Designing a minibinder against Radial spoke head 1

Our target is Radial spoke head 1 from Thoracicalcarea, and the sequence we use may be a single domain of it. The site is a set of strands rich in aromatic side chains, bordered by loops that offer polar groups and exposed backbone.

The target sequence: MIEQRPGEKTGEAEFHFPNGDSYSGGYKIWPEEKIKSYGIMRHGEGTYTTQDGGRYSGDWMEDCLEGQVTIQYPDGSSFEGTLQDGHYSGPGRYRFPDGSYFEGSFVGSQVTGQGIWVDAEGQQWRGEFAPDKALSLRFKHNL

The starting minibinder, 76 residues long: MTEEQLEEVEKLFSQIFKILYKYPLGDDGEANGKLMIYVIRLAPEILNEEISEEKREKKIKELRKILKALKKLFGQ

Structure prediction before any mutation:
């Protein structure tokens, strides 16, 4: 639970940073009387865009992207799913530029449980992943 | 593919994932998951009975390179 700071307000805006990154979305702002200035954080729905073309969209909680997200990586791959503490968490789908993708479950960004690989031609392959055991990766072609 | 190739591939996957489950690749919390997914992508390409042995061996060589790089990076 995040408690409000005295004088805290929310808004929506577009920010452009010196490093070439940008942010468009919700924010929090509050006075910091000790330094006679303001604190500001990303908060609410928003998209952070990196100078090299990455895009991070979803719900921001005090500068942290949490919960359901959509990520476009600079290399053309993407992720749709859930983040927790900066890690893939829960159900998610990772897509490569050729249209192939992996769909499965994550704990701390680690693949666990059952997952499905779908190649660029649409063929499905199933696998099981167990972090505490030696992996027996035998994908079965599932039409 | 030969049974020897299958045993090597399973061992390579197991060793790669063991390292990735244990060591973070960097400050980016997504990095280990991204590499795991990339390695998972190679499995159906290697296990496809319709590819040539030349193409299969090239993919197995890629797995060997990944494991070698991880061992170097983490002192394994």
């Amino acid at each position: 639970m995040i408690e409000q700071r005295p004088g805290e307000k929310t808004g929506e805006a577009e920010f452009h940073f010196p490093n070439g990154d940008s942010y468009s979305g919700g924010y929090k702002i509050w006075p910091e009387e000790k330094i006679k200035s303001y604190g500001i954080m990303r908060h609410g729905e928003g998209t952070y865009t990196t100078q090299d073309g990455g895009r991070y969209s979803g719900d921001w909680m005090e500068d942290c992207l949490e919960g359901q997200v959509t990520i476009q990586y600079p290399d053309g791959s993407s992720f749709e799913g859930t983040l927790q503490d900066g890690h893939y968490s829960g159900p998610g789908r990772y897509r490569f530029p050729d249209g192939s993708y992996f769909e499965g479950s994550f704990v701390g960004s680690q693949v666990t449980g059952q997952g499905i690989w779908v190649d660029a031609e649409g063929q499905q392959w199933r696998g099981e992943f167990a972090p505490d055991k030696a992996l027996s990766l035998r994908f079965k072609h599932n039409l | 593919m030969t049974e020897e190739q299958l045993e090597e591939v399973e061992k390579l996957f197991s060793q790669i994932f063991k390292i990735l489950y244990k060591y973070p690749l960097g400050d980016d919390g997504e990095a280990n998951g991204k590499l795991m997914i990339y390695v998972i992508r190679l499995a159906p390409e290697i296990l496809n009975e319709e590819i040539s042995e030349e193409k299969r061996e090239k993919k197995i060589k890629e797995l060997r390179k990944i494991l070698k790089a991880l061992k170097k990076l983490f002192g394994q």

Every structure and outcome here is a computational prediction, and none comes from an assay.

At the start, the binder's second helix lies across the strands. Its Ile37 and Ile40 sit among the target's aromatic rings, and its Arg41 forms a salt bridge with target Asp98. The first helix adds Phe13, Phe17 and Tyr21. Each step makes a substitution in the current lead, meaning the best design so far, and is judged against that lead.

1. We begin in the second helix with Met36Gln, which is predicted to be harmless. The methionine rests against target Gln110 and Val111. Glutamine still touches Val111 and adds hydrogen bonds to its backbone and to Gln110, while binder Tyr21 loses its backbone hydrogen bond to Gln110. The exchange seems to come out even, and the starting design remains the current lead.

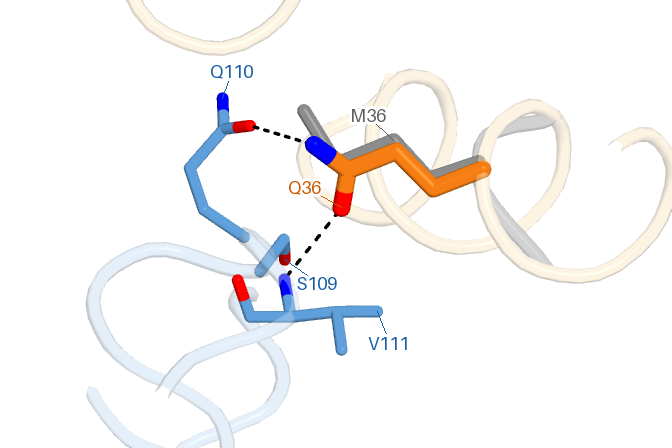
Met36Gln beside target Ser109, Gln110 and Val111, with the old side chain in gray, the new one in orange and the target's residues in blue. Dashes in these pictures mark polar contacts in a single prediction; some don't hold up in repeat predictions, and the text doesn't count them.

2. Glu30Trp, at the beginning of that helix, is predicted to be harmful. The glutamate hydrogen-bonds to target Tyr73 and lies against both Tyr73 and Tyr88. With tryptophan, the binder cannot be placed reliably on the target, so we have no new contacts to read. The cause could be the added bulk or the missing carboxylate. We keep Glu30.

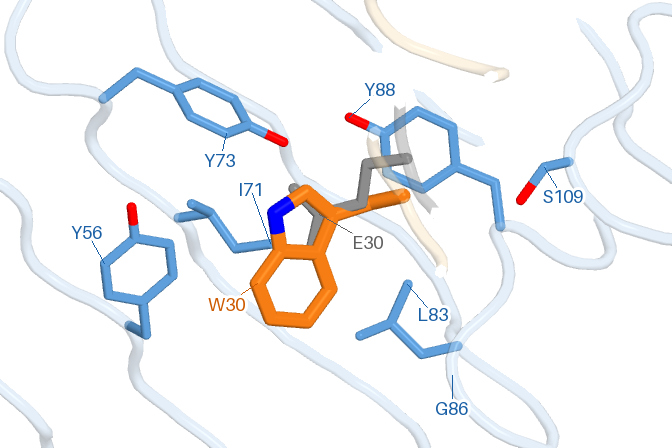
Glu30Trp among target residues including Tyr56, Tyr73 and Tyr88.

3. Further along the helix, Arg41Asn gives a predicted loss. Arginine stretches across target Phe96 and Trp117 to pair with Asp98, whereas the asparagine variant has no dependable modelled arrangement. A short, neutral side chain probably cannot reach as far, and it has no charge to offer the aspartate. Arg41 stays.

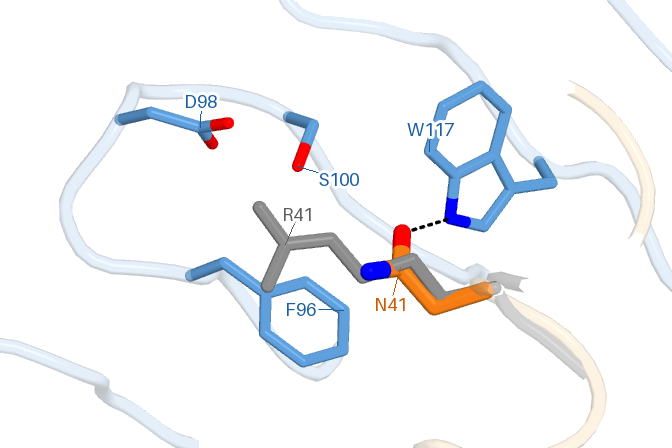
Arg41Asn with target Phe96, Asp98, Ser100 and Trp117.

4. In the first helix, Phe13Tyr is computed to be neutral. The ring keeps its contact with target Leu137 and now also meets Phe139, but nearby binder Phe17 lets go of target Leu135. The added hydroxyl finds no hydrogen-bonding partner on the target, and we stay with phenylalanine.

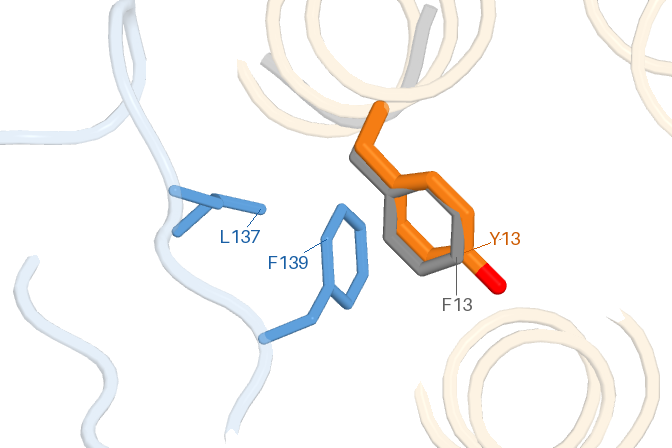
Phe13Tyr next to target Leu137 and Phe139.

5. Gly29Ser, in the loop leading into the second helix, is predicted to be harmless. Serine preserves the glycine's backbone hydrogen bonds to target His87 and Ser109, leans on His87 and bonds to the backbone of Gly86. Elsewhere, binder Phe13 parts from target Leu137, and binder Lys34 from target Tyr88. Gains and losses may cancel, and the current lead is unchanged.

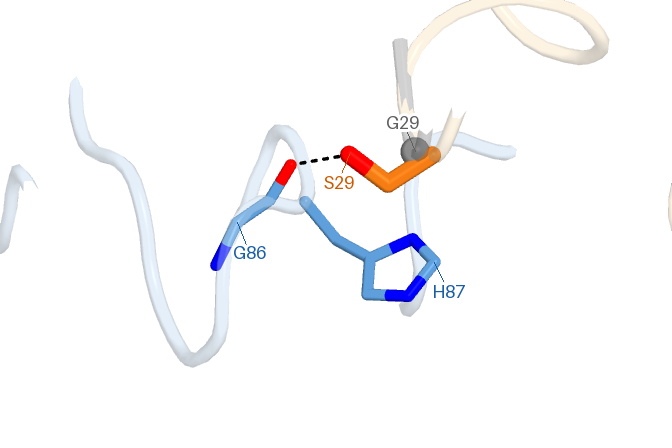
Gly29Ser beside target Gly86 and His87.

6. With Gly33Met, in the second helix, the modelled interface improves. Glycine offers only a hydrogen bond between its backbone and that of target Ser109. Methionine reaches in among target Phe79, Tyr88, Tyr94 and Phe106, and a flexible, nonpolar chain is well suited to the space between such rings. The neighbors adjust: binder Gly29 gives up its backbone bonds to target His87 and Ser109, binder Asp28 gains one to Ser109, and binder Lys34 leaves target Tyr88. Filling the aromatic pocket apparently outweighs those losses, and Met33 joins the current lead.

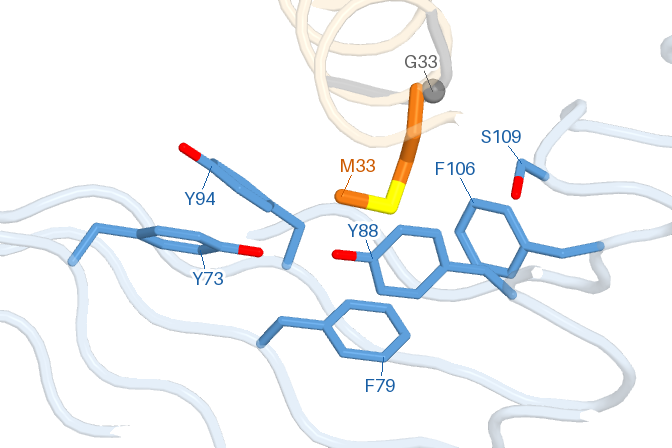
Gly33Met amid target Tyr73, Phe79, Tyr88, Tyr94, Phe106 and Ser109.

7. Phe13Tyr returns, now alongside Met33, and the predicted effect is negligible. In this background, either ring lies against target Leu135, and no other contact changes. The hydroxyl seems to be tolerated without contributing anything, so Phe13 remains.

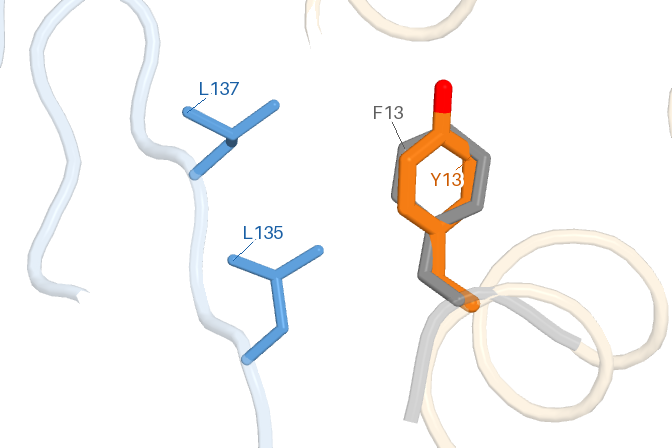
Phe13Tyr near target Leu135 and Leu137.

8. Ala43Ile, toward the far end of the second helix, brings a predicted gain. Alanine touches target Leu137, yet isoleucine makes no consistent contact with the target at this stage. Binder Phe13 picks up target Phe129, while binder Tyr21 and Asp28 lose their backbone hydrogen bonds to target Gln110 and Ser109, respectively. These contacts do not explain the gain. We carry Ile43 forward with Met33.

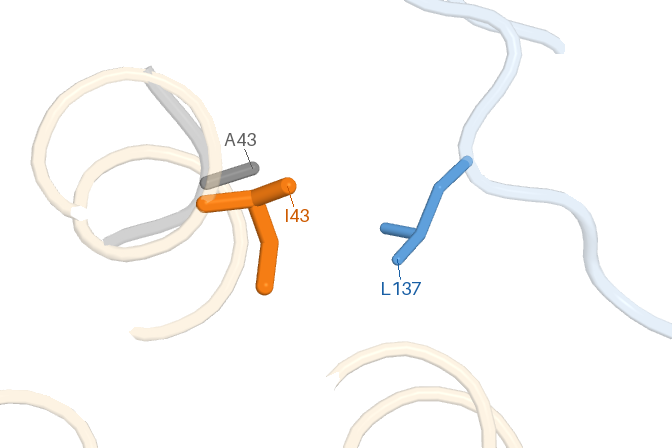
Ala43Ile alongside target Leu137.

9. Arg41Trp is computed to be strongly unfavorable. Tryptophan contacts target Phe96 and Trp117, as arginine does, but the salt bridge to Asp98 is gone. Binder Ile40 also separates from target Phe139, although binder Glu30 regains a hydrogen bond to target Tyr73. It appears that contact with the rings cannot replace the charge pair, and the rigid indole may also disturb its neighbors. We retain arginine.

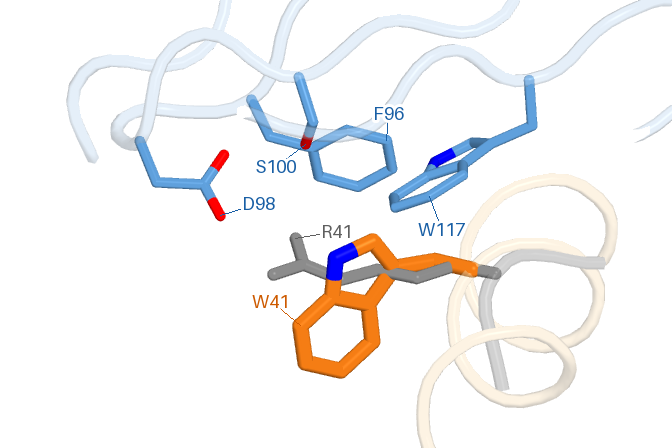
Arg41Trp facing target Phe96, Asp98, Ser100 and Trp117.

10. One helical turn further on, Pro44Ala is predicted to be helpful. Proline meets target Trp117, Trp125 and Phe139, and alanine keeps only the tryptophans. Binder Ile40 also loses touch with target Val111 and Phe139. In return, binder Tyr21 recovers its backbone hydrogen bond to target Gln110 and bonds to the backbone of Ala130, while the backbone of binder Asp28 bonds to target His87. Proline lacks the amide hydrogen that a regular helix uses, so alanine may let the helix settle and the binder sit better overall. Ala44 enters the current lead.

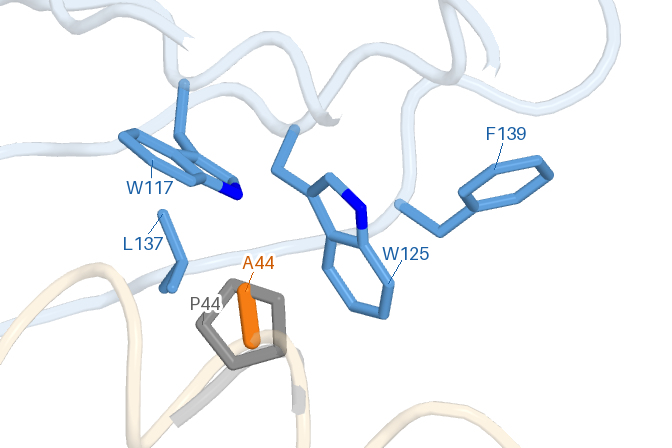
Pro44Ala with target Trp117, Trp125, Leu137 and Phe139.

11. At the same position, Ala44Glu produces a large predicted loss. Glutamate still touches target Trp117 and Trp125, and even hydrogen-bonds to Trp117, but it brings a negative charge close to target Asp119. Binder Tyr21 loses its bonds to the backbone of target Val111 and Ala130. New contacts from binder Phe17 to target Ala130 and from binder Glu30 to target Tyr73 do not compensate. Charge repulsion is a likely cause, together with the cost of crowding a carboxylate against nonpolar rings. Alanine stays.

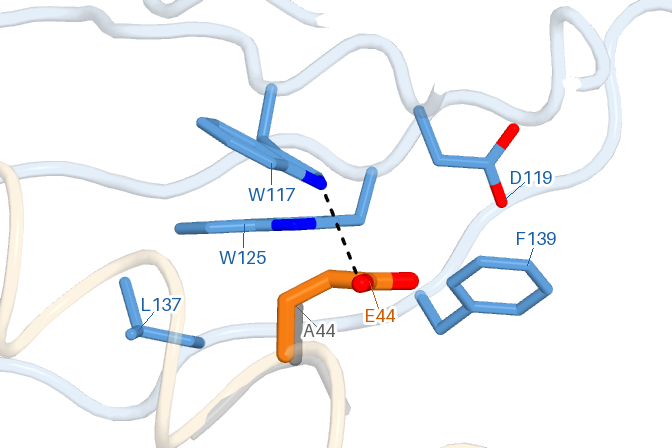
Ala44Glu among target residues including Trp117, Asp119 and Trp125.

12. Back at the beginning of the helix we try Glu30Lys, and the modelled interface deteriorates. Glutamate lies against target Tyr73 and Tyr88, while lysine keeps only Tyr88. Binder Lys34 gains a salt bridge with target Asp75, and binder Phe17 reaches target Ala130 and Pro131, but binder Tyr21 loses its hydrogen bonds to target Gln110, Val111 and Ala130. Reversing the charge may shift the way the whole binder sits. The substitution is dropped.

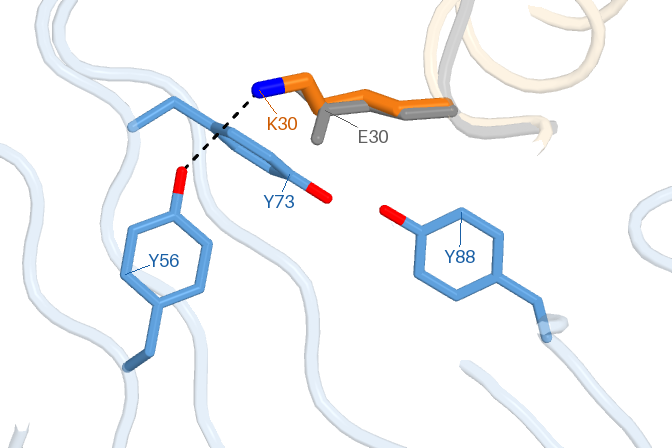
Glu30Lys beside target Tyr56, Tyr73 and Tyr88.

13. Arg41Lys is predicted to be harmful. In the current lead, arginine both pairs with target Asp98 and hydrogen-bonds to Ser100. Lysine remains against target Phe96 and Trp117 but makes neither polar contact. Binder Tyr21 also loses its bonds to the target backbone, and binder Phe17 trades target Leu135 for Ala130. So positive charge alone seems insufficient, and the position probably needs the reach and hydrogen-bonding geometry of arginine's flat guanidinium group. We keep Arg41.

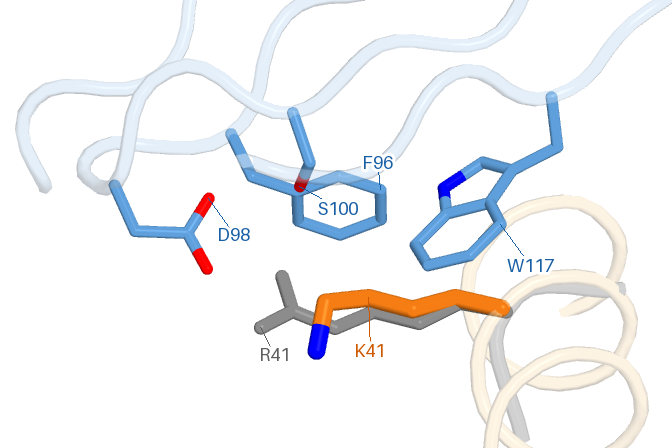
Arg41Lys near target Phe96, Asp98, Ser100 and Trp117.

14. Glu30Met is computed to be unfavorable. Methionine touches target Tyr73 and Tyr88, just as glutamate does. Binder Asp28 loses its backbone bond to target His87, while binder Phe13 gains contact with target Ser136 and binder Lys34 pairs with target Asp75. The contacts alone give no clear reason for the loss, which suggests that the carboxylate contributes something beyond packing. Glu30 remains.

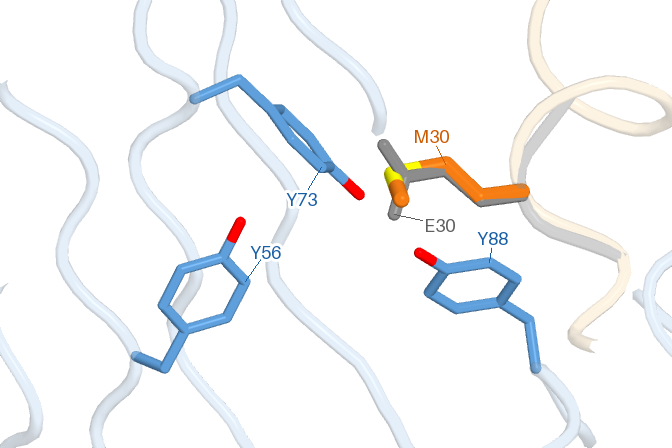
Glu30Met with target Tyr56, Tyr73 and Tyr88.

15. Glu30Asp is predicted to be harmless. The shorter acid no longer reaches target Tyr73, but it stays against Tyr88 and hydrogen-bonds to it. The design holds level even though binder Phe17 leaves target Phe129 and binder Asp28 loses its backbone bonds to target His87 and Ser109. Set beside tryptophan, lysine and methionine, this suggests that an acidic group matters more here than exact length. With no advantage to the change, the current lead keeps glutamate.

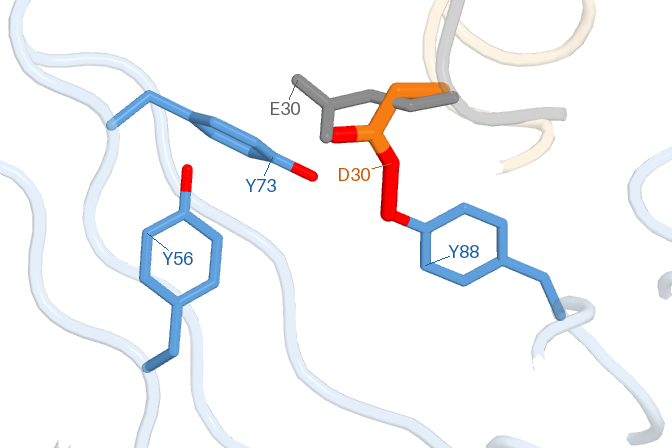
Glu30Asp next to target Tyr56, Tyr73 and Tyr88.

16. With Ile40Met, in the middle of the binding face, the modelled interface deteriorates sharply. Isoleucine fits against target Phe102, Phe129 and Leu137, and methionine holds only the phenylalanines. The losses spread: binder Met33 leaves target Tyr94, binder Met36 leaves target Gln110, and binder Tyr21 loses its bond to the backbone of target Ala130. Both side chains are nonpolar and similar in volume, so isoleucine's compact, branched shape is probably what seats the helix. Ile40 stays.

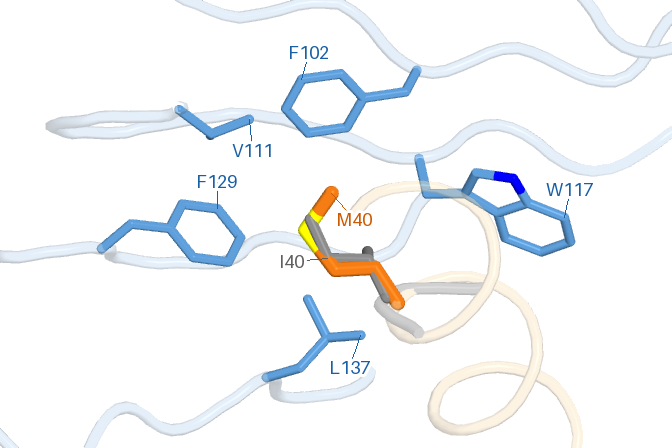
Ile40Met amid target Phe102, Val111, Trp117, Phe129 and Leu137.

17. In the binder's loop, Gly29Thr gives a predicted loss. Glycine only grazes target His87, Tyr88 and Ser109. Threonine presses against His87 and Ser109, but binder Asp28 loses its backbone hydrogen bonds to those same residues, and binder Tyr21 loses its backbone bond to target Gln110. Serine is tolerated here, though in an earlier design, so the trouble may lie in threonine's extra, branching methyl group. We keep glycine.

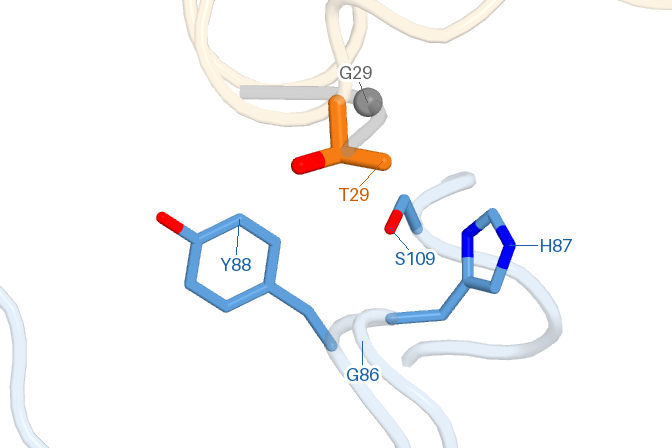
Gly29Thr beside target Gly86, His87, Tyr88 and Ser109.

The best design overall is therefore the one from step 10, which carries Gly33Met, Ala43Ile and Pro44Ala. It represents a large predicted gain over the start, and its interface is modelled with confidence.

Its sequence: MTEEQLEEVEKLFSQIFKILYKYPLGDDGEANMKLMIYVIRLIAEILNEEISEEKREKKIKELRKILKALKKLFGQ

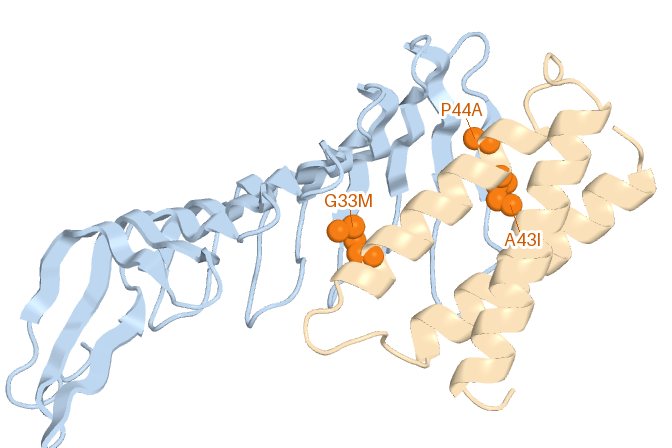
The whole final complex, with the target in pale blue, the binder in pale orange and the substituted side chains Met33, Ile43 and Ala44 as orange spheres.

So what does this target want from a binder? The predictions favor a helix that lays well-fitted nonpolar side chains along the aromatic strands. Binder Met33 fills the pocket formed by target Phe79, Tyr88, Tyr94 and Phe106. Binder Ile37, which we never vary, sits among the neighboring rings, and branched Ile40 meets target Phe102, Phe129 and Leu137. Small, helix-friendly Ala44 suits the place beside the target's Trp117 and Trp125. Isoleucine is also favored at binder position 43, where it touches target Leu137 in the final model, though the reason for its benefit is unclear.

Around that core, the predictions favor arginine at binder position 41, facing target Asp98 and Ser100, and an acidic residue at position 30, beside target Tyr88. Position 29 is best kept small, and position 13 accepts phenylalanine or tyrosine. Binder Phe17 adds aromatic packing, while Tyr21 and the backbone of Asp28 hydrogen-bond to the target's loops, although no substitution tests these directly.

The predictions argue against replacing Arg41, even with lysine, and against giving up the acid at position 30. They also disfavor threonine at 29, methionine at 40 and a negative charge at 44, close to target Asp119. Several of these substitutions keep or add local contacts while hydrogen bonds disappear elsewhere, so each side chain is best judged by what happens across the whole modelled interface.